# Designing an antibody Fv against isomaltosyltransferase

The surface this binder covers on isomaltosyltransferase (ctsY) from Sporosarcina globispora is a patch of strands and loops. It mixes small polar side chains, acids and glycines with a few hydrophobic groups.

Target sequence: VEYEAEFGVQSGVSTNTNHAGYTGTGFVDGFETLGDNVAFDVSVKAAGTYTMKVRYSSGAGNGSRAIYVNNTKVTDLALPQTTSWDTWGTATFSVSLSTGLNTVKVSYDGTSSLGINFDNIAIV

Starting design: VH: EVQLVESGGGLVQPGRSLRLSCAASGFTFRYYAIHWVRLAPGKGLEWVSGISWDSGSIGYADSVKGRFTISRDNAKNSLYLQMNSLRAEDTALYYCAKDRWYRKYSYGMDVWGQGTTVTVSS VL: QSVVTQPPSASGSLGQSVTISCTGTSSDVGGYNYVSWYQQHPGKAPKLMIFYVSKRPSGVPDRFSGSKSGNTASLTVSGLQAEDEADYYCSSYAGSNLVFGGGTKLTVL

The two are predicted to dock like this:
């Protein structure tokens, strides 16, 4: 299931369309102040380990973003440099989710670096 | 190789104009904010002006506002500084510097040219 | 226009630590985390040492560290080496402009 960043709950960030190749109607950028984030309500039928895929662009260098599940930080996800701002990469990691509703955030916190463009997440 | 090369400096009289150029190579110029920074003897570094990747955000130091105009041509990988009504205090080595970011903030200027010297003297 | 203040000079002996301050206001250093530090040797272009208050670009030794408290950012150079003798400048985002501090000449004794 894909969750478009522009339809997540945005805090301190905004939707833009000035780079090609995004899914849906845009992508999110503007991770500029500590705590800026996009949050998603992710519902799963069973507790367990899921694969989370983050689609992003990081044209200026290797970036990172913090991932929170239910307000607990679970990783600092590496976002390797993409060849351009019009080129999109996918970063993948394993995430533990509870039965039912989970709040998943992609956040700029004290360990995050560089501006990135954030397109969507997928839970598989 | 990532490179910025400034040109257009020289000796000019006060009140005259000069146009600086900065040629970029080895990276995708249109993705980054670019700045002009100058170094005058005894004064240290001074940010002069900066321009976002798409020219949508432009800033000027108060000391040059109204006299200097920054512009860029992404098709030619080039940055420009039009300097009008030059004063003696504009005498400096002018650097072109690439930012790590593409919009109105600075994530640090990670690539600098060697500079071009502007001397304003009668 | 915002003004950011650095001490004009600092010194330390080989192997010691030195901290250089960069003091602004809540409208620049205190209000944003867009603080960078540059090293400049005579006749050379500036080199980015620290960005975003405390982050090091690839290739910058870990003896260079940055921090911020309130309206003051700090660059700490530990294990001083002769090559660290240079001018050091901080910069900060200031709402619509970028500003540099006046620079600090670091002398290694």
């Amino acid at each position: 299931v894909e969750y478009e960043a522009e339809f997540g709950v945005q805090s301190g960030v905004s939707t833009n369309t000035n780079h090609a190749g995004y899914t849906g109607t845009g992508f999110v950028d503007g991770f500029e102040t500590l705590g800026d984030n996009v949050a998603f309500d992710v519902s799963v039928k069973a507790a367990g380990t899921y694969t989370m895929k983050v689609r992003y662009s990081s044209g200026a260098g290797n970036g990172s973003r913090a991932i929170y599940v239910n307000n607990t930080k679970v990783t600092d996800l590496a976002l390797p440099q993409t060849t351009s701002w019009d080129t999109w990469g996918t970063a993948t990691f394993s995430v533990s989710l509870s039965t039912g509703l989970n709040t998943v955030k992609v956040s700029y916190d004290g360990t995050s670096s560089l501006g990135i463009n954030f397109d969507n997440i997928a839970i598989v | 190789e990532v490179q910025l090369v400034e040109s257009g400096g020289g000796l000019v009289q006060p009140g005259r104009s000069l146009r600086l150029s900065c040629a970029a190579s080895g990276f995708t110029f249109r993705y980054y904010a670019i700045h002009w920074v100058r170094l005058a003897p005894g004064k240290g570094l001074e940010w002069v002006s900066g321009i976002s990747w798409d020219s949508g955000s432009i800033g000027y130091a108060d000391s040059v506002k109204g006299r200097f105009t920054i512009s860029r041509d992404n098709a030619k990988n080039s940055l420009y500084l039009q300097m009008n009504s030059l004063r003696a205090e504009d005498t400096a080595l002018y650097y072109c510097a690439k930012d790590r970011w593409y919009r109105k903030y600075s994530y640090g200027m990670d690539v600098w040219g060697q500079g071009t010297t502007v001397t304003v003297s009668s | 226009q915002s003004v950011v203040t650095q001490p004009p000079s600092a010194s330390g002996s080989l192997g010691q630590s030195v901290t250089i301050s960069c003091t602004g206001t809540s409208s620049d250093v205190g209000g944003y985390n867009y603080v960078s530090w540059y090293q400049q040797h005579p006749g050379k272009a500036p080199k980015l040492m620290i960005f975003y208050v405390s982050k090091r670009p690839s290739g910058v030794p870990d003896r260079f560290s940055g921090s911020k408290s309130g309206n003051t950012a700090s660059l700490t150079v530990s294990g001083l080496q002769a090559e660290d003798e240079a001018d050091y400048y901080c910069s900060s985002y200031a709402g619509s402009n970028l500003v540099f501090g006046g620079g600090t000449k670091l002398t290694v004794l």

Nothing here is measured: structures and binding outcomes alike are computed. Binder residues carry the label VH or VL, and numbering is sequential along each chain.

## VH Y102E

Does the VH Y102E variant hold onto the target as well as the starting design?

Prediction: Yes, but only in that both fare equally poorly. The change replaces an aromatic ring in CDR-H3 with an acid. Neither design settles into a reliable position on the target, so there are no contacts to compare. The starting design remains the running best.

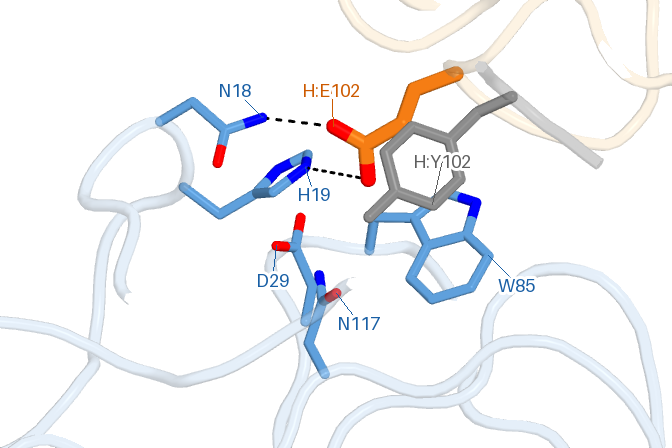
VH Y102E is shown with target N18, H19, D29, W85 and N117, with the old side chain gray, the new one orange and target residues blue. Only one of the repeated predictions is pictured each time, with dashes for its possible hydrogen bonds; the text counts only contacts that most of the models share.

## VH R100L and Y105F

I only have budget for variants that improve binding. Does VH R100L with VH Y105F qualify?

Prediction: It doesn't; expected binding stays just as poor. Removing a positive charge and a hydroxyl from CDR-H3 still leaves the binder's placement uncertain. Neither change is kept.

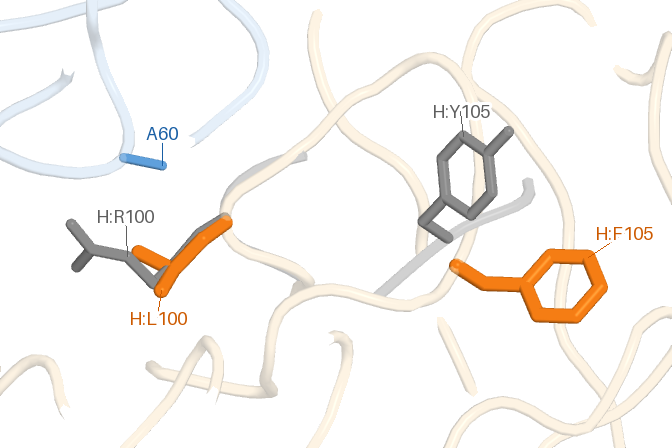
VH R100L and Y105F are shown with target A60, the old binder laid onto the new pose.

## VH Y105D

Does the VH Y105D variant bind the target more tightly than the running best does?

Prediction: Yes, far more tightly in the model. The binder now takes a defined position, with the new CDR-H3 aspartate hydrogen bonding to target N18 and H19 and resting against the histidine. A small acid plausibly suits this polar neighborhood better than a bulky ring, though the bonds themselves need not be the cause. This variant becomes the running best.

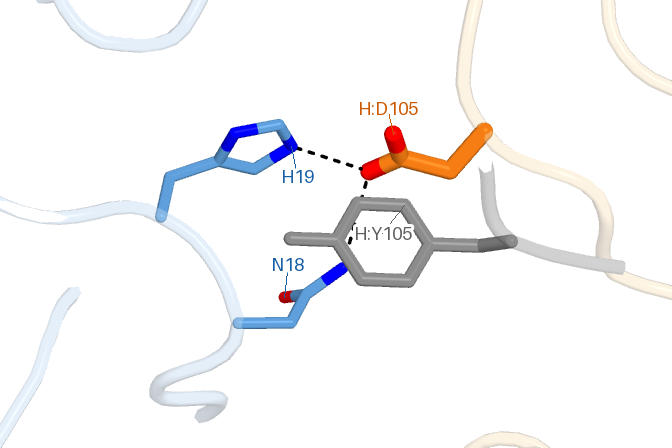
VH Y105D is shown with target N18 and H19, the old binder laid onto the new pose.

## VL Y34H, F51E and K55H

Are VL Y34H, F51E and K55H likely to make the binder stickier toward the target?

Prediction: No, it is expected to be far less sticky. In the running best, VL Y34 in CDR-L1 hydrogen bonds to target N16, N18 and D29, and framework residue VL F51 lies against target E32. VL K55 in CDR-L2 forms a salt bridge with target D36 and bonds to the backbone of target G12 and G30.

The variant has no dependable pose. Shortening hydrogen bond donors and placing an acid beside target E32 could both hurt, but the effects cannot be separated. The changes are dropped.

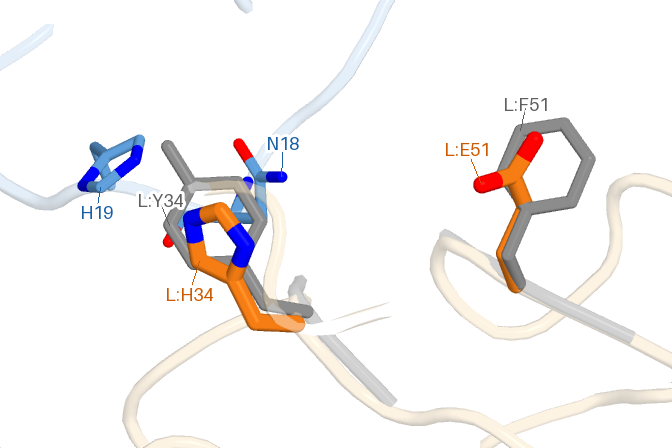
VL Y34H and F51E are shown with target N18 and H19, the old binder laid onto the new pose.

## VH R100S and VL G31Y

Do VH R100S and VL G31Y improve complementarity at the interface?

Prediction: No, computed binding worsens sharply. Beforehand, VH R100 makes a salt bridge with target E32, and VL G31 in CDR-L1 just grazes target T17. Afterward, the binder cannot be placed reliably. Serine cannot keep the salt bridge, and tyrosine may crowd a spot suited to glycine, but neither change is tested alone. Both are discarded.

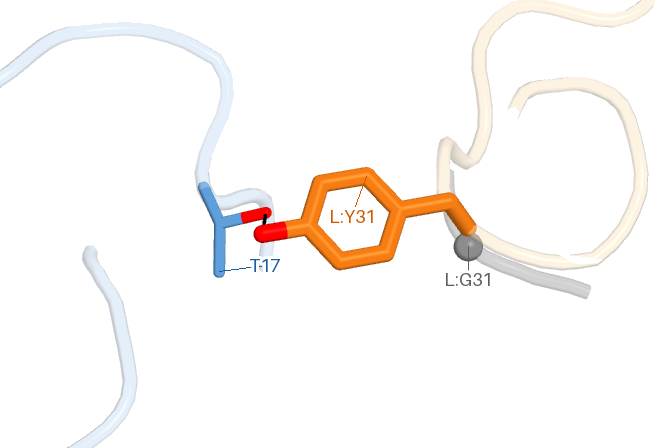
VL G31Y is shown with target T17.

## VH R30D, Y31D and R100L

Would ordering VH R30D, Y31D and R100L give me a better binder than I have now?

Prediction: Yes, a better binder is expected. VH positions 30 and 31, in CDR-H1, make no lasting target contact before or after. VH L100 gives up the salt bridge with target E32, against which VL K55 now rests, and VH R103 loses its hydrogen bond to the backbone of target A60. These contacts do not explain the gain. All three changes join the running best.

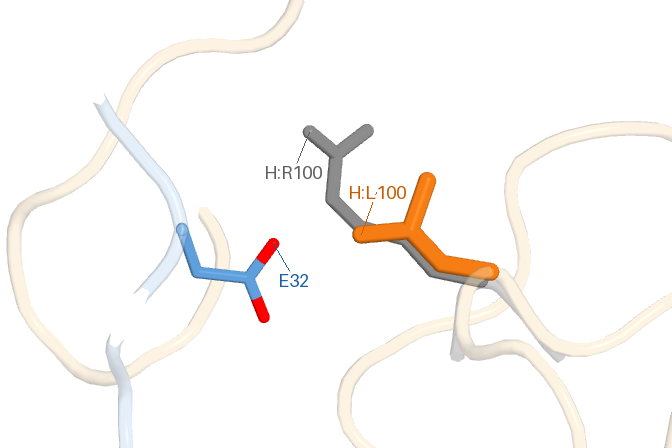
VH R100L is shown with target E32.

## VH Y102L, VL N33Y and VL Y52N

With VH Y102L, VL N33Y and VL Y52N, does the binder still hold on as well as before?

Prediction: No, its predicted hold is far weaker. VH Y102 had covered the nonpolar target residues A60 and L114. VL N33 in CDR-L1 had touched target S14 and hydrogen bonded with T15 and N16. VL Y52 in CDR-L2 had spread across target V13, S14, D29 and G30, bonding to S14 and D29.

No reliable pose remains. Losing two broad rings while enlarging a compact polar residue probably spoils the fit, though no single change can be blamed. The running best stands.

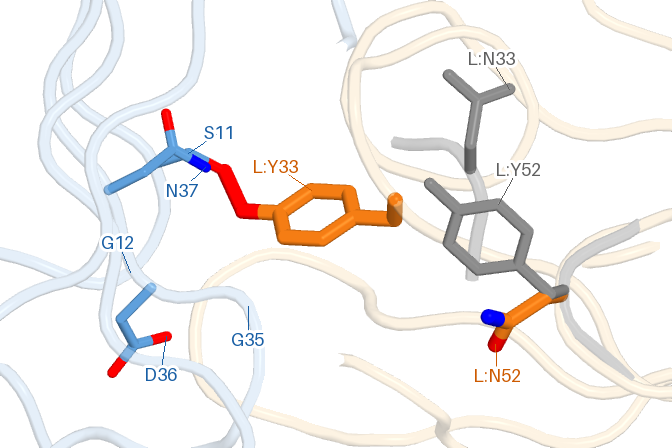
VL N33Y and Y52N are shown with target S11, G12, G35, D36 and N37, the old binder laid onto the new pose.

## VH L100R

My budget covers only improvements in binding. Does VH L100R qualify?

Prediction: It doesn't; modelled binding is about flat. Arginine restores the salt bridge with target E32. VH W101 gains contact with target F31 and G115, and VH K104 with target I116, while VL Y34 and Y52 lose hydrogen bonds to target N16 and S14, respectively. These shifts may cancel.

Since leucine and arginine perform alike here, the earlier gain probably comes from the VH R30D and Y31D pair. The running best keeps VH L100.

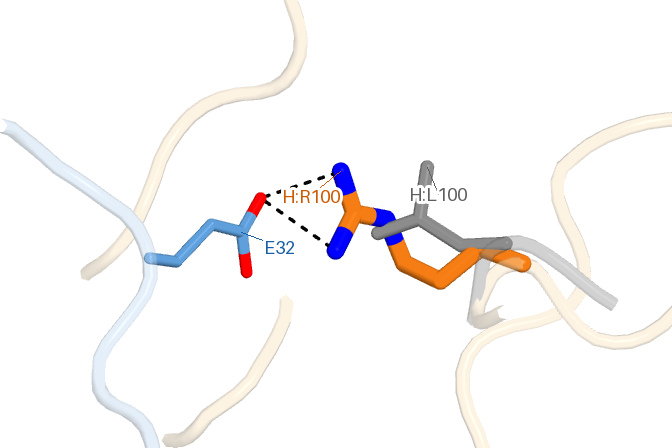
VH L100R is shown with target E32.

## VH D105E

Does the VH D105E variant bind more tightly than the running best does?

Prediction: Yes, it is predicted to bind more tightly. Yet the aspartate's hydrogen bonds to target N18 and H19 disappear, and the longer glutamate finds no stable partner, so the contacts do not account for the result. Because both acids work, charge or the absence of a ring may matter more here than any particular bond. VH E105 is carried forward.

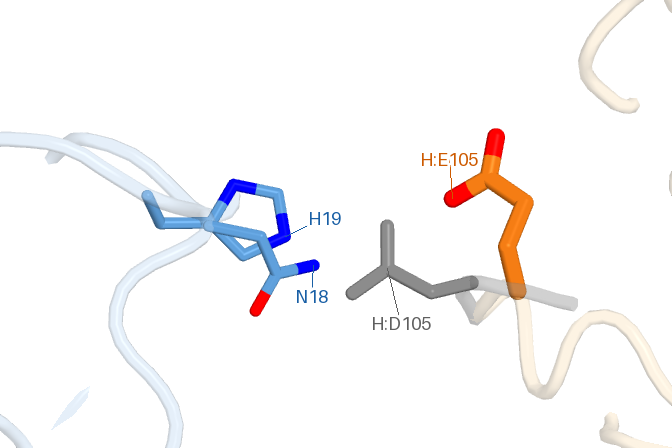
VH D105E is shown with target N18 and H19.

## VH W101K and VL Y52T

Are VH W101K and VL Y52T likely to make the binder stickier?

Prediction: No, it is expected to be less sticky. VH W101 in CDR-H3 lies against target G30 and E32 and hydrogen bonds to the latter. Lysine forms a salt bridge with that acid but leaves the glycine. VL T52 only brushes target S14 and G30, losing the tyrosine's hydrogen bonds.

Elsewhere, VH E105 gains bonds to target N18 and H19, and VL K55 loses its bond to target G30. The new polar contacts apparently cannot replace what the rings provide together. Neither change is kept.

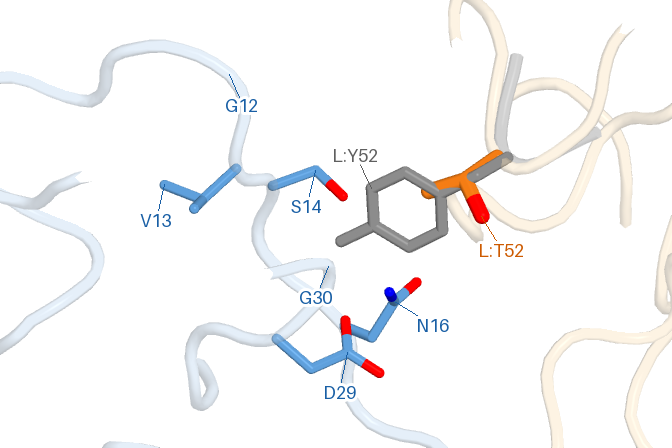
VL Y52T is shown with target G12, V13, S14, N16, D29 and G30.

## VH K104I, VL Y32N and VL Y52N

Do VH K104I, VL Y32N and VL Y52N improve complementarity with the target?

Prediction: No, predicted binding worsens greatly. VH K104 in CDR-H3 had paired its charge with target D29, hydrogen bonded to N117 and leaned on W85. Isoleucine can make neither polar interaction. The asparagines remove the ring of VL Y32, in CDR-L1, from target N18 and that of VL Y52 from around target S14 and D29.

The variant loses its defined pose and is set aside. Every variant replacing VL Y52 so far fares worse, though always with other changes alongside.

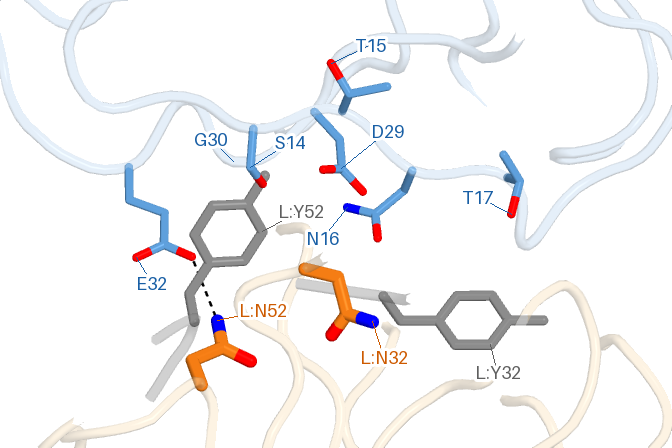
VL Y52N and Y32N are shown with target S14, T15, N16, T17, D29, G30 and E32.

## VH L100R, G108A and M109F

Would ordering VH L100R, G108A and M109F give me a better binder?

Prediction: No, a roughly equivalent one is expected. The salt bridge from VH R100 to target E32 returns as VL K55 loses touch with that acid. VH positions 108 and 109, also in CDR-H3, have no persistent target contact in either form, which may be why extra bulk is tolerated. The running best is unchanged.

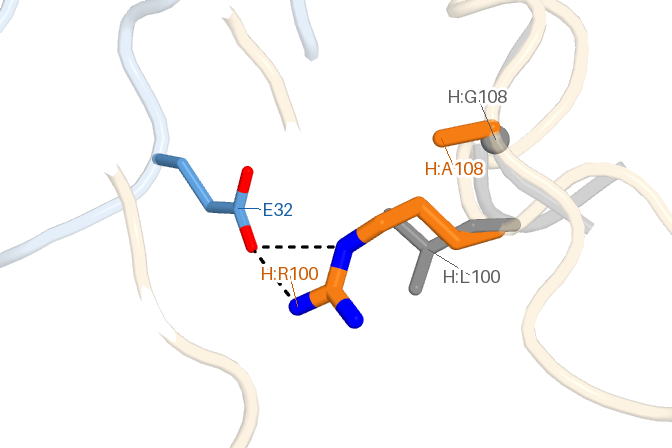
VH L100R and G108A are shown with target E32.

## VH G59K, L100R and E105D

Does the variant with VH G59K, L100R and E105D still hold on as well as before?

Prediction: Yes, and its computed hold is slightly better. VH R100 again pairs with target E32, which VL K55 no longer touches. Neither VH position 59, in CDR-H2, nor VH position 105 engages the target steadily before or after.

Only VH G59K distinguishes this design from the earlier lone VH L100R variant, which indirectly suggests the lysine helps, although no contact shows how. All three changes enter the running best.

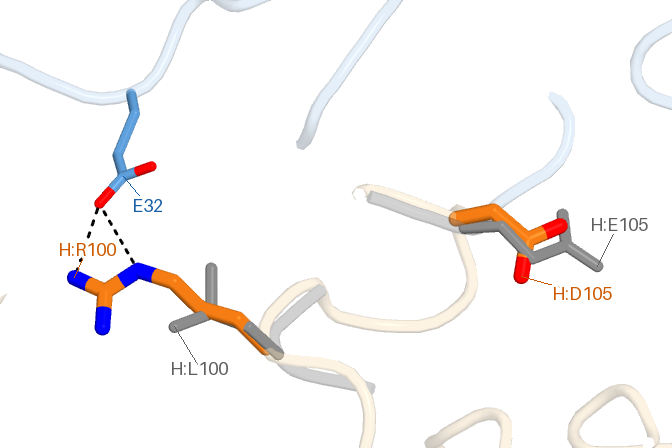
VH L100R and E105D are shown with target E32.

## VL Y32L and N33L

I can only pay for improved binding. Does VL Y32L with VL N33L qualify?

Prediction: It doesn't; expected binding falls steeply. VL L32 loses the tyrosine's contact with target N18. VL L33 merely skims target T15, N16 and T17, without the asparagine's hydrogen bonds. VL Y52 also loosens from target V13 and S14.

New contacts from VH W101 to target D29 and VH D105 to target H19 do not compensate. This polar stretch seems poorly matched by a pair of leucines, and both changes are dropped.

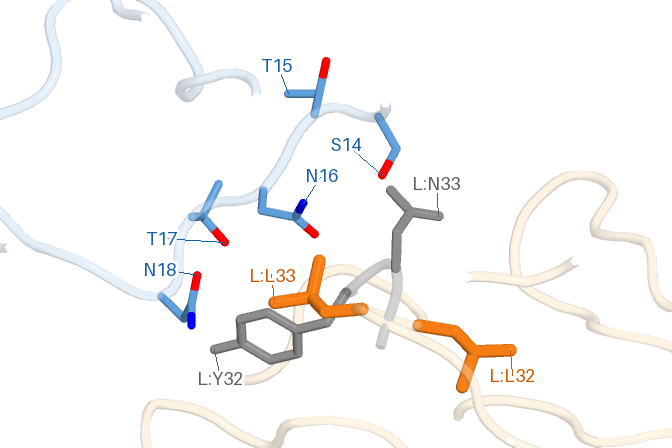
VL N33L and Y32L are shown with target S14, T15, N16, T17 and N18.

## The overall best design

The best design carries VH R30D, Y31D, G59K and Y105D, with VL unchanged. It is predicted to bind far better than the start, through a confidently modelled interface.

Final sequence: VH: EVQLVESGGGLVQPGRSLRLSCAASGFTFDDYAIHWVRLAPGKGLEWVSGISWDSGSIKYADSVKGRFTISRDNAKNSLYLQMNSLRAEDTALYYCAKDRWYRKDSYGMDVWGQGTTVTVSS VL: QSVVTQPPSASGSLGQSVTISCTGTSSDVGGYNYVSWYQQHPGKAPKLMIFYVSKRPSGVPDRFSGSKSGNTASLTVSGLQAEDEADYYCSSYAGSNLVFGGGTKLTVL

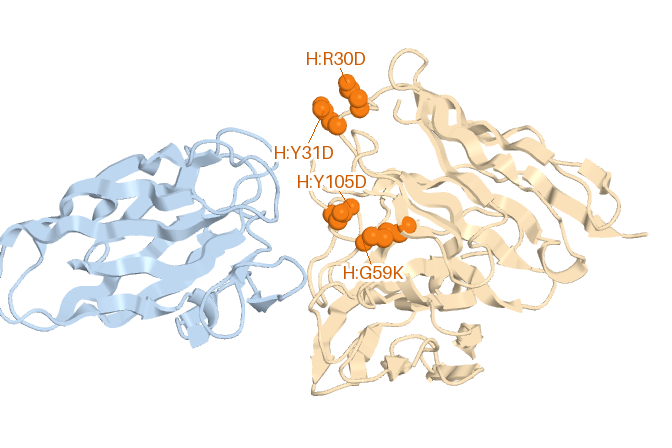
The whole final complex is shown with the target pale blue, the binder pale orange and the side chains that differ from the start as orange spheres.

## What does this target want from a binder?

The predictions favor rings and hydrogen bonding groups over target S14 through N18, D29 and G30. VL Y32, N33, Y34 and Y52 and VH W101 supply them. Lysines at VH 104 and VL 55 meet target D29 and D36, respectively, while VH Y102 covers target A60 and L114. Support for these positions comes from contacts and combined changes, so their individual importance is inferred.

The predictions also favor an acid at VH 105 and, apparently, the aspartate pair at VH 30 and 31, although none makes steady contact in the final complex. VH 100 accepts arginine or leucine, so its salt bridge seems optional. They disfavor variants that shrink the interface aromatics, remove the paired lysines, or put leucines against the target's polar stretch at VL 32 and 33.